# Shaping a minibinder against a GyrI-like protein

The target is a GyrI-like domain-containing protein from Lactococcus: MNYTITHIPEDYKMTAFGITFEDFNDWAGNAQKTAQLKQSIIENGALAELAKKSDGQIYQINYATEAGARRGFGVMGSFSEVANTDVFEFLAGDYLVFEMTGDDKNTLADQLTGYVFGQALSEISEWQYIGPSNATAVTENPNGTFTATMTLRAQKVEA

The starting design is a 63-residue minibinder: MKVSFEGDILTVEFEVKDPNGDEDTLTFTIRYPSKDPAHIRVVLINLLDAAPEKERFRRLLEQ

Predicted starting complex, target first:
């Protein structure tokens, strides 16, 4: 299993539009809600406006709030003035970094998430995922394919 | 869906139907130290992305 470790020395914040997952048995419904959110914030320009406040990189994020767990799309930084967003924190510490290359920019983040949580984490004995939140960026490669990069807070397992 | 812990081992069971329509279960285990309900629900969100691939593999084994 190929992964890297990076150390982030300071807490950092992200700002995201999100939806709350309520019925975890309704896989198609949750996927539809996520796609509808993404389509809406792209079509009305809100996601692009949020990206301009930051560095332009959009992340797919699974995150905890006081009200529960959400999936959304957002950016690095704290922009509490932006309506209908959550601002939340990632803690300083060690992070696992996973990558996956593919042809479909719309599903690659989901594919990587599924691989990481469905298989890769169980194969890594040296590091324990501690969460609670994670973020995945999808970038276009020069050849027209895409790379998804997912970061996950982790702790080294003591011997 | 059922969620349980033994120590730091989180087990999540998703209820599914096999190709014949009978009830079955997809099971995931992950080492996870937090017992905070919000943190666990984020793990569930992530495991939902894994469920389609595990369900596809299970169907192949039943052929």
């Amino acid at each position: 299993m190929n992964y890297t470790i990076t150390h982030i020395p300071e807490d950092y914040k992200m700002t995201a539009f999100g939806i709350t997952f309520e019925d975890f048995n309704d896989w198609a419904g949750n996927a539809q809600k996520t796609a509808q959110l993404k389509q809406s914030i792209i079509e009305n320009g809100a996601l692009a406006e949020l990206a301009k406040k930051s560095d332009g990189q959009i992340y797919q994020i699974n995150y905890a709030t006081e009200a529960g767990a959400r999936r959304g799309f957002g950016v690095m930084g704290s922009f509490s003035e932006v309506a209908n967003t959550d601002v939340f924190e990632f803690l300083a510490g060690d992070y696992l970094v996973f990558e996956m290359t593919g042809d479909d920019k719309n599903t690659l983040a989901d594919q990587l998430t599924g691989y990481v949580f469905g298989q890769a984490l169980s194969e890594i004995s040296e590091w324990q995922y501690i969460g609670p939140s994670n973020a995945t960026a999808v970038t276009e490669n020069p050849n027209g394919t895409f790379t998804a990069t997912m970061t996950l807070r982790a702790q080294k397992v003591e011997a | 869906m059922k969620v349980s812990f033994e120590g730091d081992i989180l087990t999540v069971e998703f209820e599914v139907k096999d190709p014949n329509g009978d009830e079955d279960t997809l099971t995931f285990t992950i080492r996870y130290p937090s017992k905070d309900p919000a943190h666990i629900r984020v793990v569930l969100i992530n495991l939902l992305d894994a469920a389609p691939e595990k369900e596809r593999f299970r169907r192949l084994l039943e052929q």

The binder's helix lies across the site, meeting an aromatic cluster (target F21, F24 and W27), a stretch of sheet (target N62, A69 and R71) and a helix face (target T113, G114 and F117). Alongside, the binder's third strand and the following loop run against target Q128, Y129 and I130.

All structures and binding changes here are computational predictions, not observations. Each trial alters the best design so far, called the incumbent. Residues belong to the binder unless marked as the target's.

## The central helix and its neighboring strand

Trial 1 makes N46V. In the helix, N46 hydrogen-bonds to target N62 and N134 and touches target T113 and F117. Variant and incumbent are predicted to bind about equally, so N46 stays. Valine loses the hydrogen bonds but still meets target N62 and F117, suggesting that nonpolar contact can substitute for them.

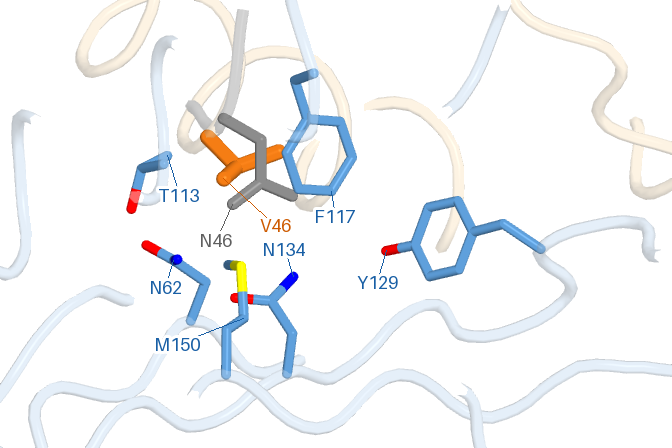
N46V near target N62, F117 and N134, with the old side chain gray, the new one orange and target residues blue. Throughout, dashed lines are the polar contacts of just the one model drawn; the discussion ignores those that don't recur across predictions.

Trial 2 makes R31K in the third strand, where arginine rests against target Q128. Under R31K, modelled binding is essentially unaffected, and the change is not kept. Lysine, also long and positive, makes the same contact.

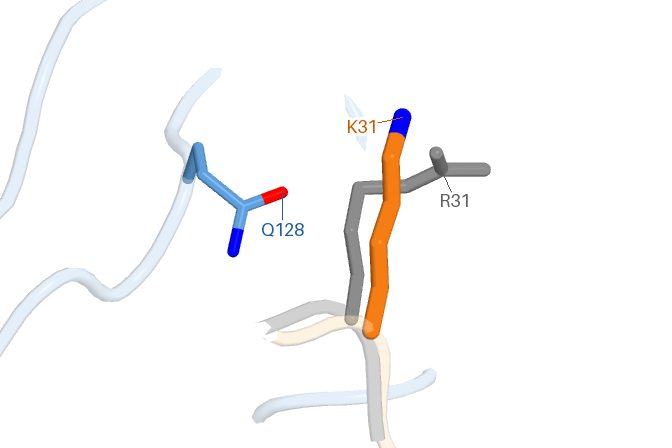
R31K beside target Q128.

Trial 3 combines I45E and D49Q in the helix. I45 nestles among target F21, F24, N62, A69, R70 and R71, while D49 forms a salt bridge with target R71, close to target D110. The variant behaves in the model as a severely compromised binder and is dropped. No reliable bound arrangement emerges. Burying a charge beside aromatic rings and removing a salt bridge could each be costly, but their effects cannot be separated.

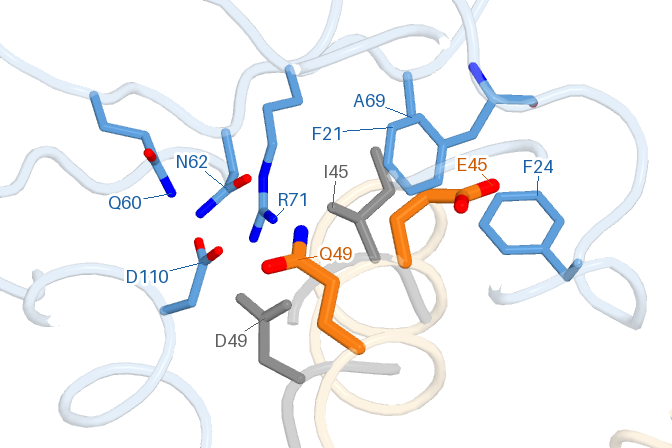
I45E and D49Q laid onto the earlier design's pose, near target F21, F24, R71 and D110.

## Along the helix toward target W27

Trial 4 makes A51I, where the helix touches target W27. A51I is expected to improve binding, and it joins the incumbent. Isoleucine keeps that contact, although F14 loses its own with the same ring. The larger hydrophobic side chain probably covers the tryptophan better than a methyl group can.

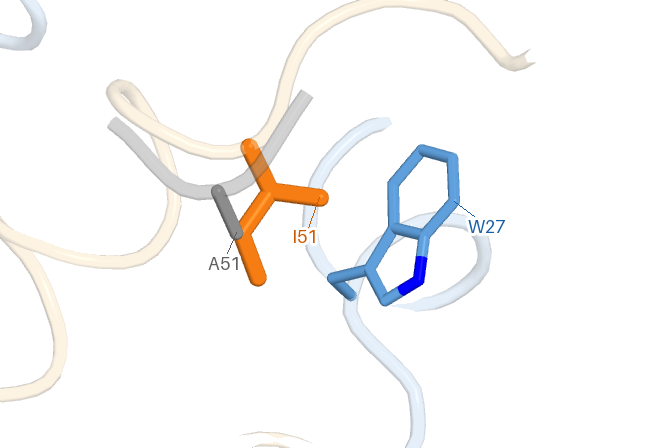
A51I beside target W27.

Trial 5 makes P52I at a helix position with no persistent target contact. By the model's reckoning, the variant binds more weakly than the incumbent, so proline stays. Isoleucine finds no steady partner either, and contacts gained elsewhere do not explain the loss. Proline may help set the local helix shape.

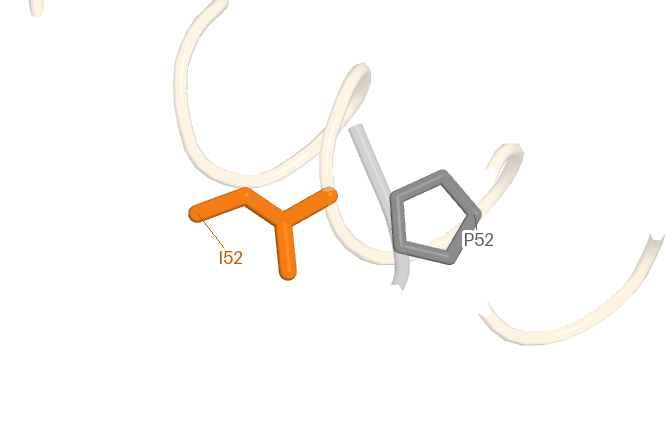
P52I, with no target residue close enough to draw.

Trial 6 makes L48S, replacing a helix leucine that lies against target F21 and W27. The variant is predicted to bind more tightly and becomes the incumbent. Serine only grazes those rings, and N46 loses its hydrogen bond to target N134, so the contacts do not account for the gain. Relief of crowding near I51 is one possibility.

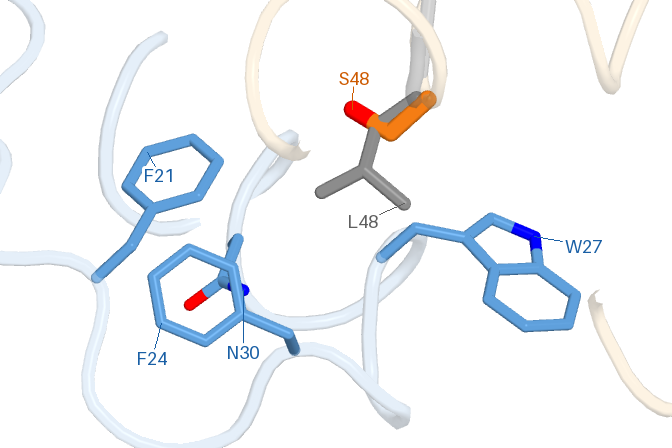
L48S near target F21, F24 and W27.

## The target's helix face and Q128

Trial 7 makes A50L, where the binder's helix meets target G114. Computed binding comes out about level with the incumbent's, and alanine stays. Leucine also reaches target F117 and G118, but F28 loses touch with the latter, so gains and losses may cancel.

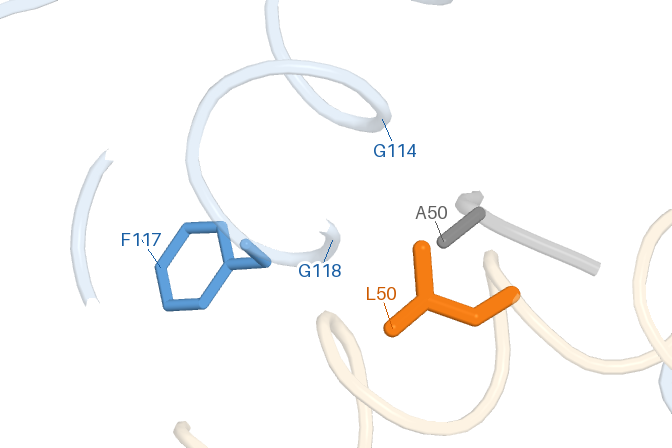
A50L against target G114, F117 and G118.

Trial 8 pairs N46H with L47H. Both original helix residues touch target F117, and N46 also meets target T113 and hydrogen-bonds to target N62. Under these changes, predicted binding is far worse, and neither is kept. The model cannot place the binder with confidence. Two bulky, polar rings may fit poorly against this phenylalanine, though either change could be responsible.

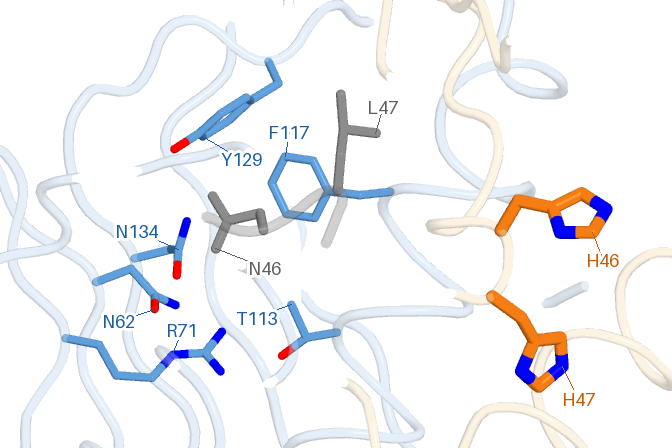
N46H and L47H laid onto the earlier design's pose, near target N62, F117 and N134.

Trial 9 combines D8W and A50L. D8, in a loop, just brushes target Q128, and A50 sits on target G114. The modelled variant is a much poorer binder and is discarded. W8 still hardly reaches target Q128, L50 adds target F117, and V16 loses target W27. Since A50L alone is neutral, the cost probably comes from D8W or the pairing, for reasons the contacts leave unclear.

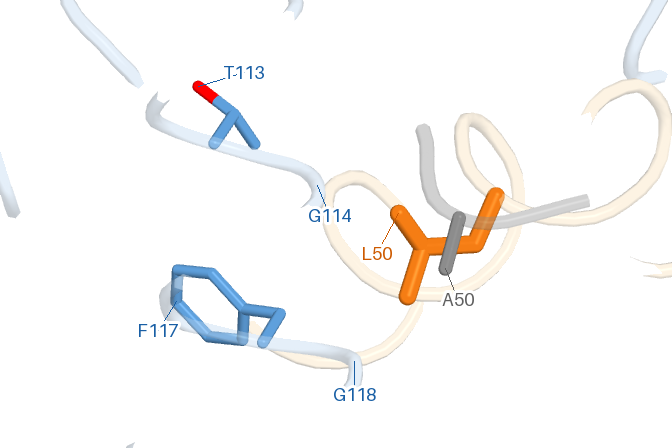
A50L near target T113, G114, F117 and G118.

Trial 10 makes D8E at that same glancing contact with target Q128. D8E is expected to leave binding about as it is, so D8 remains. The longer glutamate hydrogen-bonds to target Q128, but a bond at the rim may earn little because water competes for both partners.

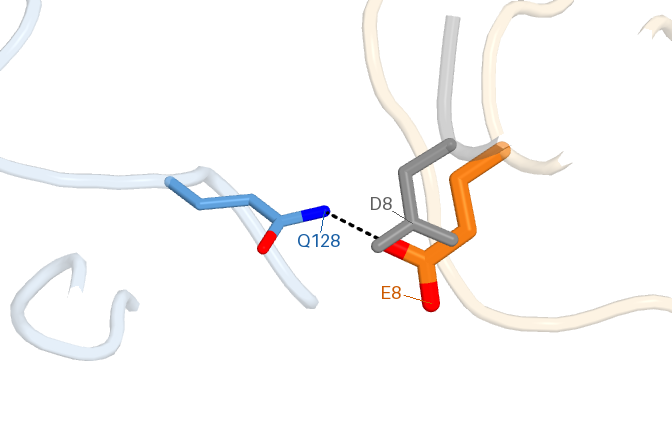
D8E beside target Q128.

## The aromatic pocket and its surroundings

Trial 11 combines S34H and I45M. S34, in a loop, has no steady partner, while I45 touches target F21, F24, A69, R70 and R71. By the model's reckoning, the variant is a stronger binder, and both changes carry forward. H34 now rests on target I130. M45 keeps both aromatic contacts and trades target R70 for target N62. Added loop contact and a flexible pocket side chain could both help, and neither can be credited alone.

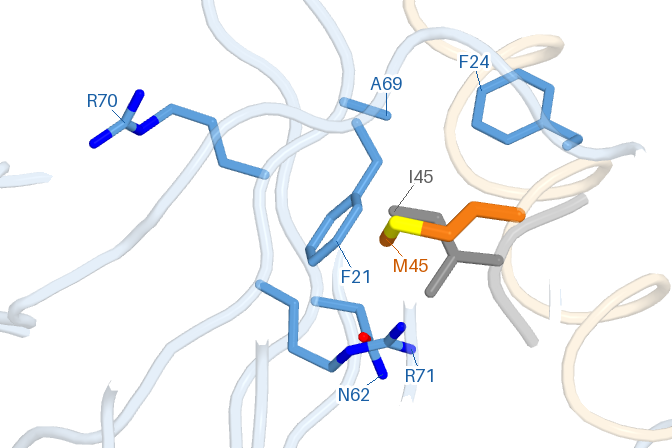
I45M among target F21, F24, N62, A69 and R71.

Trial 12 pairs F28H in the third strand with E53A in the helix. F28 lies on target G118, and E53 on target G114. The variant is predicted to bind less tightly and is set aside. H28 barely reaches its glycine, and A53 has no lasting contact. Either change may uncover part of the target's helix.

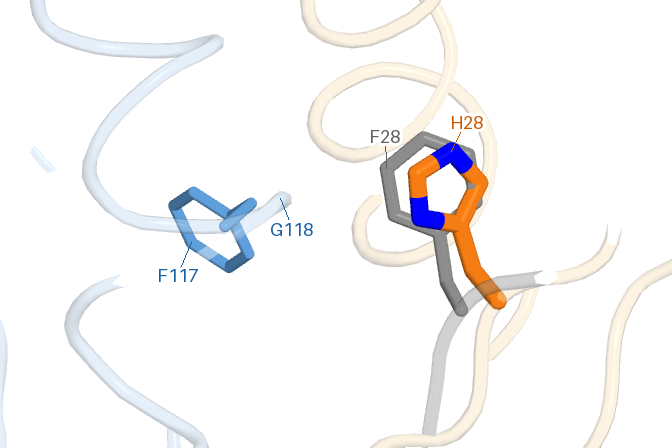
F28H near target F117 and G118.

Trial 13 makes M45F, where methionine contacts target F21, F24, N62, A69 and R71. Against the incumbent, computed binding is weaker, so M45 stays. Phenylalanine keeps the aromatic partners and gains target N30, but loses target N62 and A69. A rigid ring seems to follow this pocket less well than an aliphatic chain.

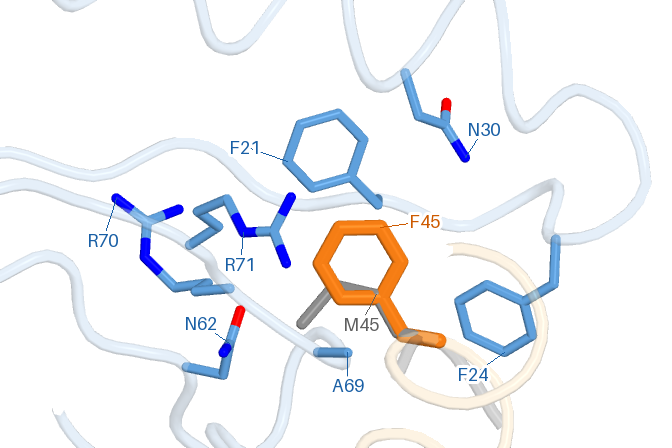
M45F among target F21, F24, N30, N62 and A69.

Trial 14 makes F14Y in the second strand, where phenylalanine skims target F24, N25 and W27. Under F14Y, predicted binding is worse, and F14 is retained. Tyrosine skims only target F24 and N25. Its hydroxyl may be awkward to accommodate without a partner, but such faint contacts give no firm explanation.

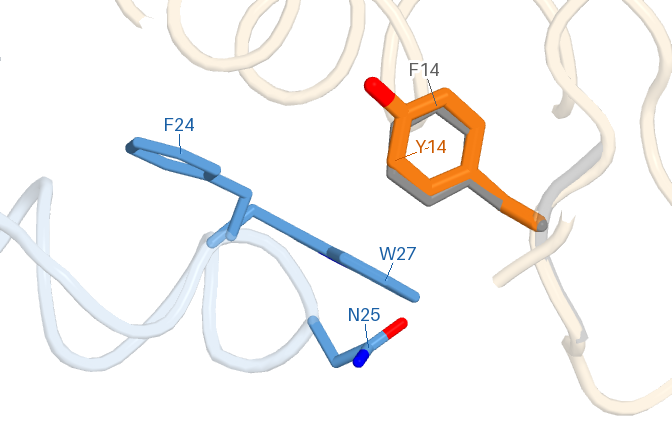
F14Y near target F24, N25 and W27.

## The third strand, its loop and the helix

Trial 15 makes R31K again, with arginine now touching target V157 as well as target Q128. The variant behaves in the model as a compromised binder and is dropped. Lysine keeps only target Q128, and I30 loses target S122. Arginine's reach probably matters now that it has another partner, which would explain the contrast with trial 2.

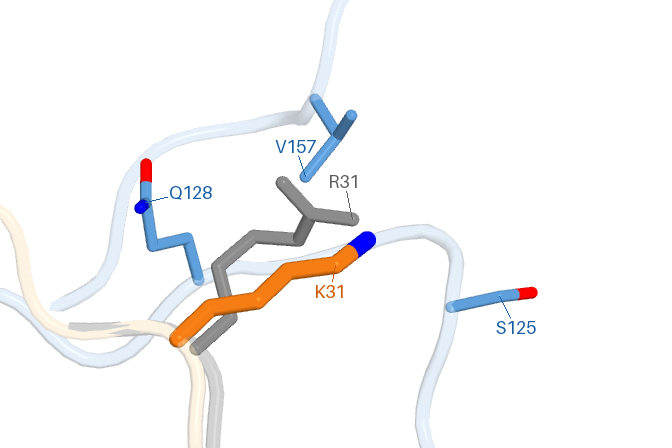
R31K near target S125, Q128 and V157.

Trial 16 makes A50G, removing a methyl group that sits against target G114 and F117. A50G is expected to weaken binding greatly, so alanine stays. Glycine scarcely meets target G114, and K54 loses its hydrogen bond to the backbone of target G118. Glycine likely leaves a gap and loosens the binder's helix, problems that alanine and leucine both avoid.

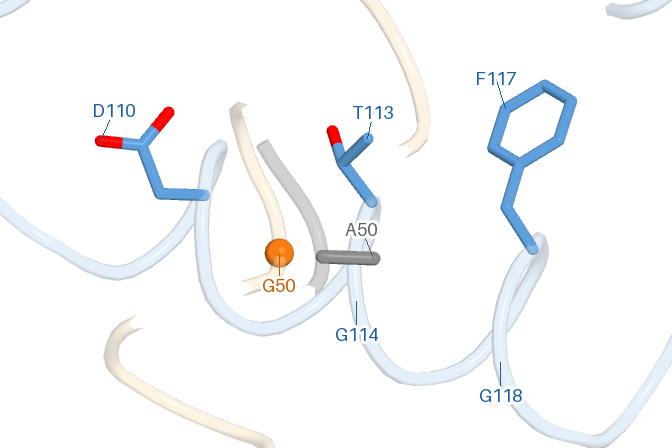
A50G opposite target G114, F117 and G118.

Trial 17 makes Y32F. This loop tyrosine lies against target Y129 and I130 and hydrogen-bonds to the latter's backbone. By the model's reckoning, the variant is a weaker binder, and Y32 stays. Phenylalanine preserves the packing but loses the bond, which points to the hydroxyl as the useful feature.

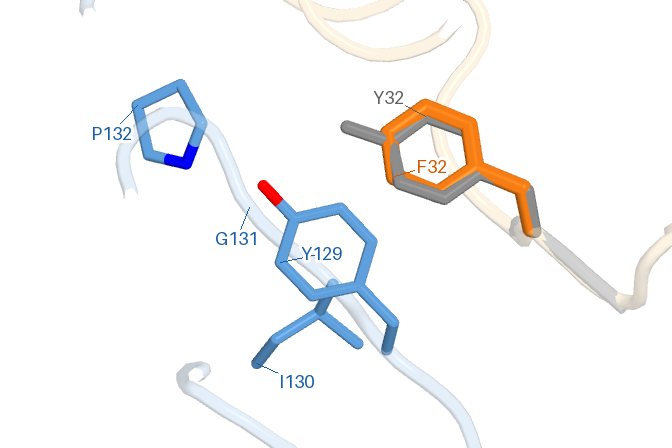
Y32F beside target Y129, I130, G131 and P132.

Trial 18 combines H34R and M45I. H34 rests on target I130, while M45 spans target F21, F24, N62, A69 and R71. The variant is predicted to bind less tightly, and the incumbent stands. R34 keeps its contact but brings positive charge near target R153, and I45 loses target N62 and R71. Repulsion, a less complete pocket fit or both could be responsible.

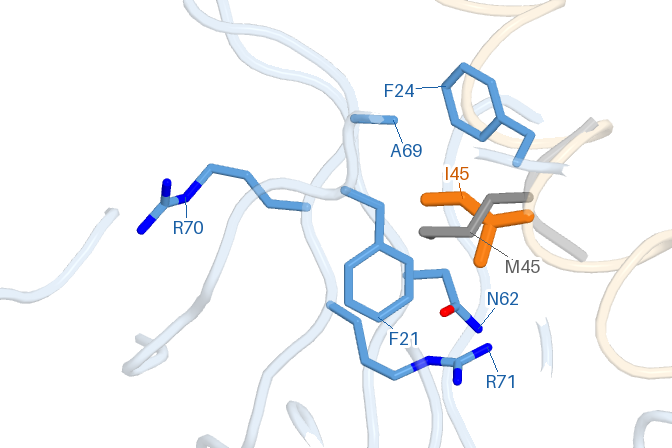
M45I among target F21, F24, N62, A69 and R71.

## The whole interface

The best design carries S34H, I45M, L48S and A51I, and is predicted to bind far better than the start, in a confidently modelled complex.

Its sequence is: MKVSFEGDILTVEFEVKDPNGDEDTLTFTIRYPHKDPAHIRVVLMNLSDAIPEKERFRRLLEQ

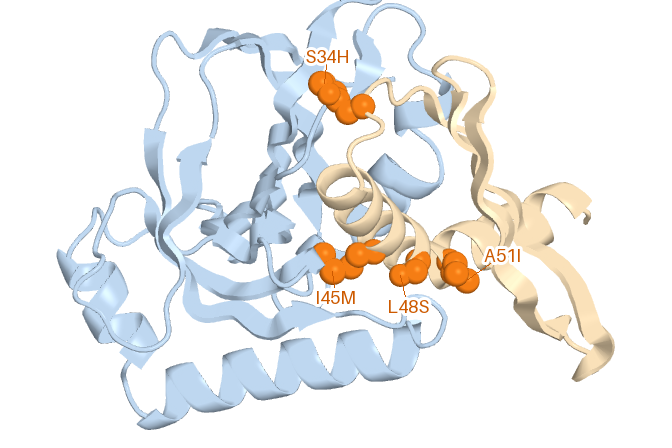
The final complex, with the target pale blue, the binder pale orange and side chains that differ from the start as orange spheres.

The predictions favor a helix with nonpolar side chains sized to the target's aromatic residues: methionine at 45 against target F21 and F24, and isoleucine at 51 on target W27. Between them, position 48 does better with small serine than with leucine. Facing target G114, position 50 needs a side chain, though alanine is enough. Position 46 accepts asparagine or valine. L47 on target F117 and the D49 salt bridge to target R71 seem worth keeping, although neither is tested alone.

Along the target's Q128 to I130 stretch, the predictions favor arginine at 31 and a hydrogen-bonding tyrosine at 32, with histidine at 34 supported only alongside M45. They also favor retaining F14 and P52.

They disfavor glycine at 50 and phenylalanine at 45. On evidence from paired changes only, they also caution against a charge in the pocket at 45, histidines at 46 and 47, tryptophan at 8, arginine at 34 near target R153, and giving up the F28 and E53 contacts with the target's helix.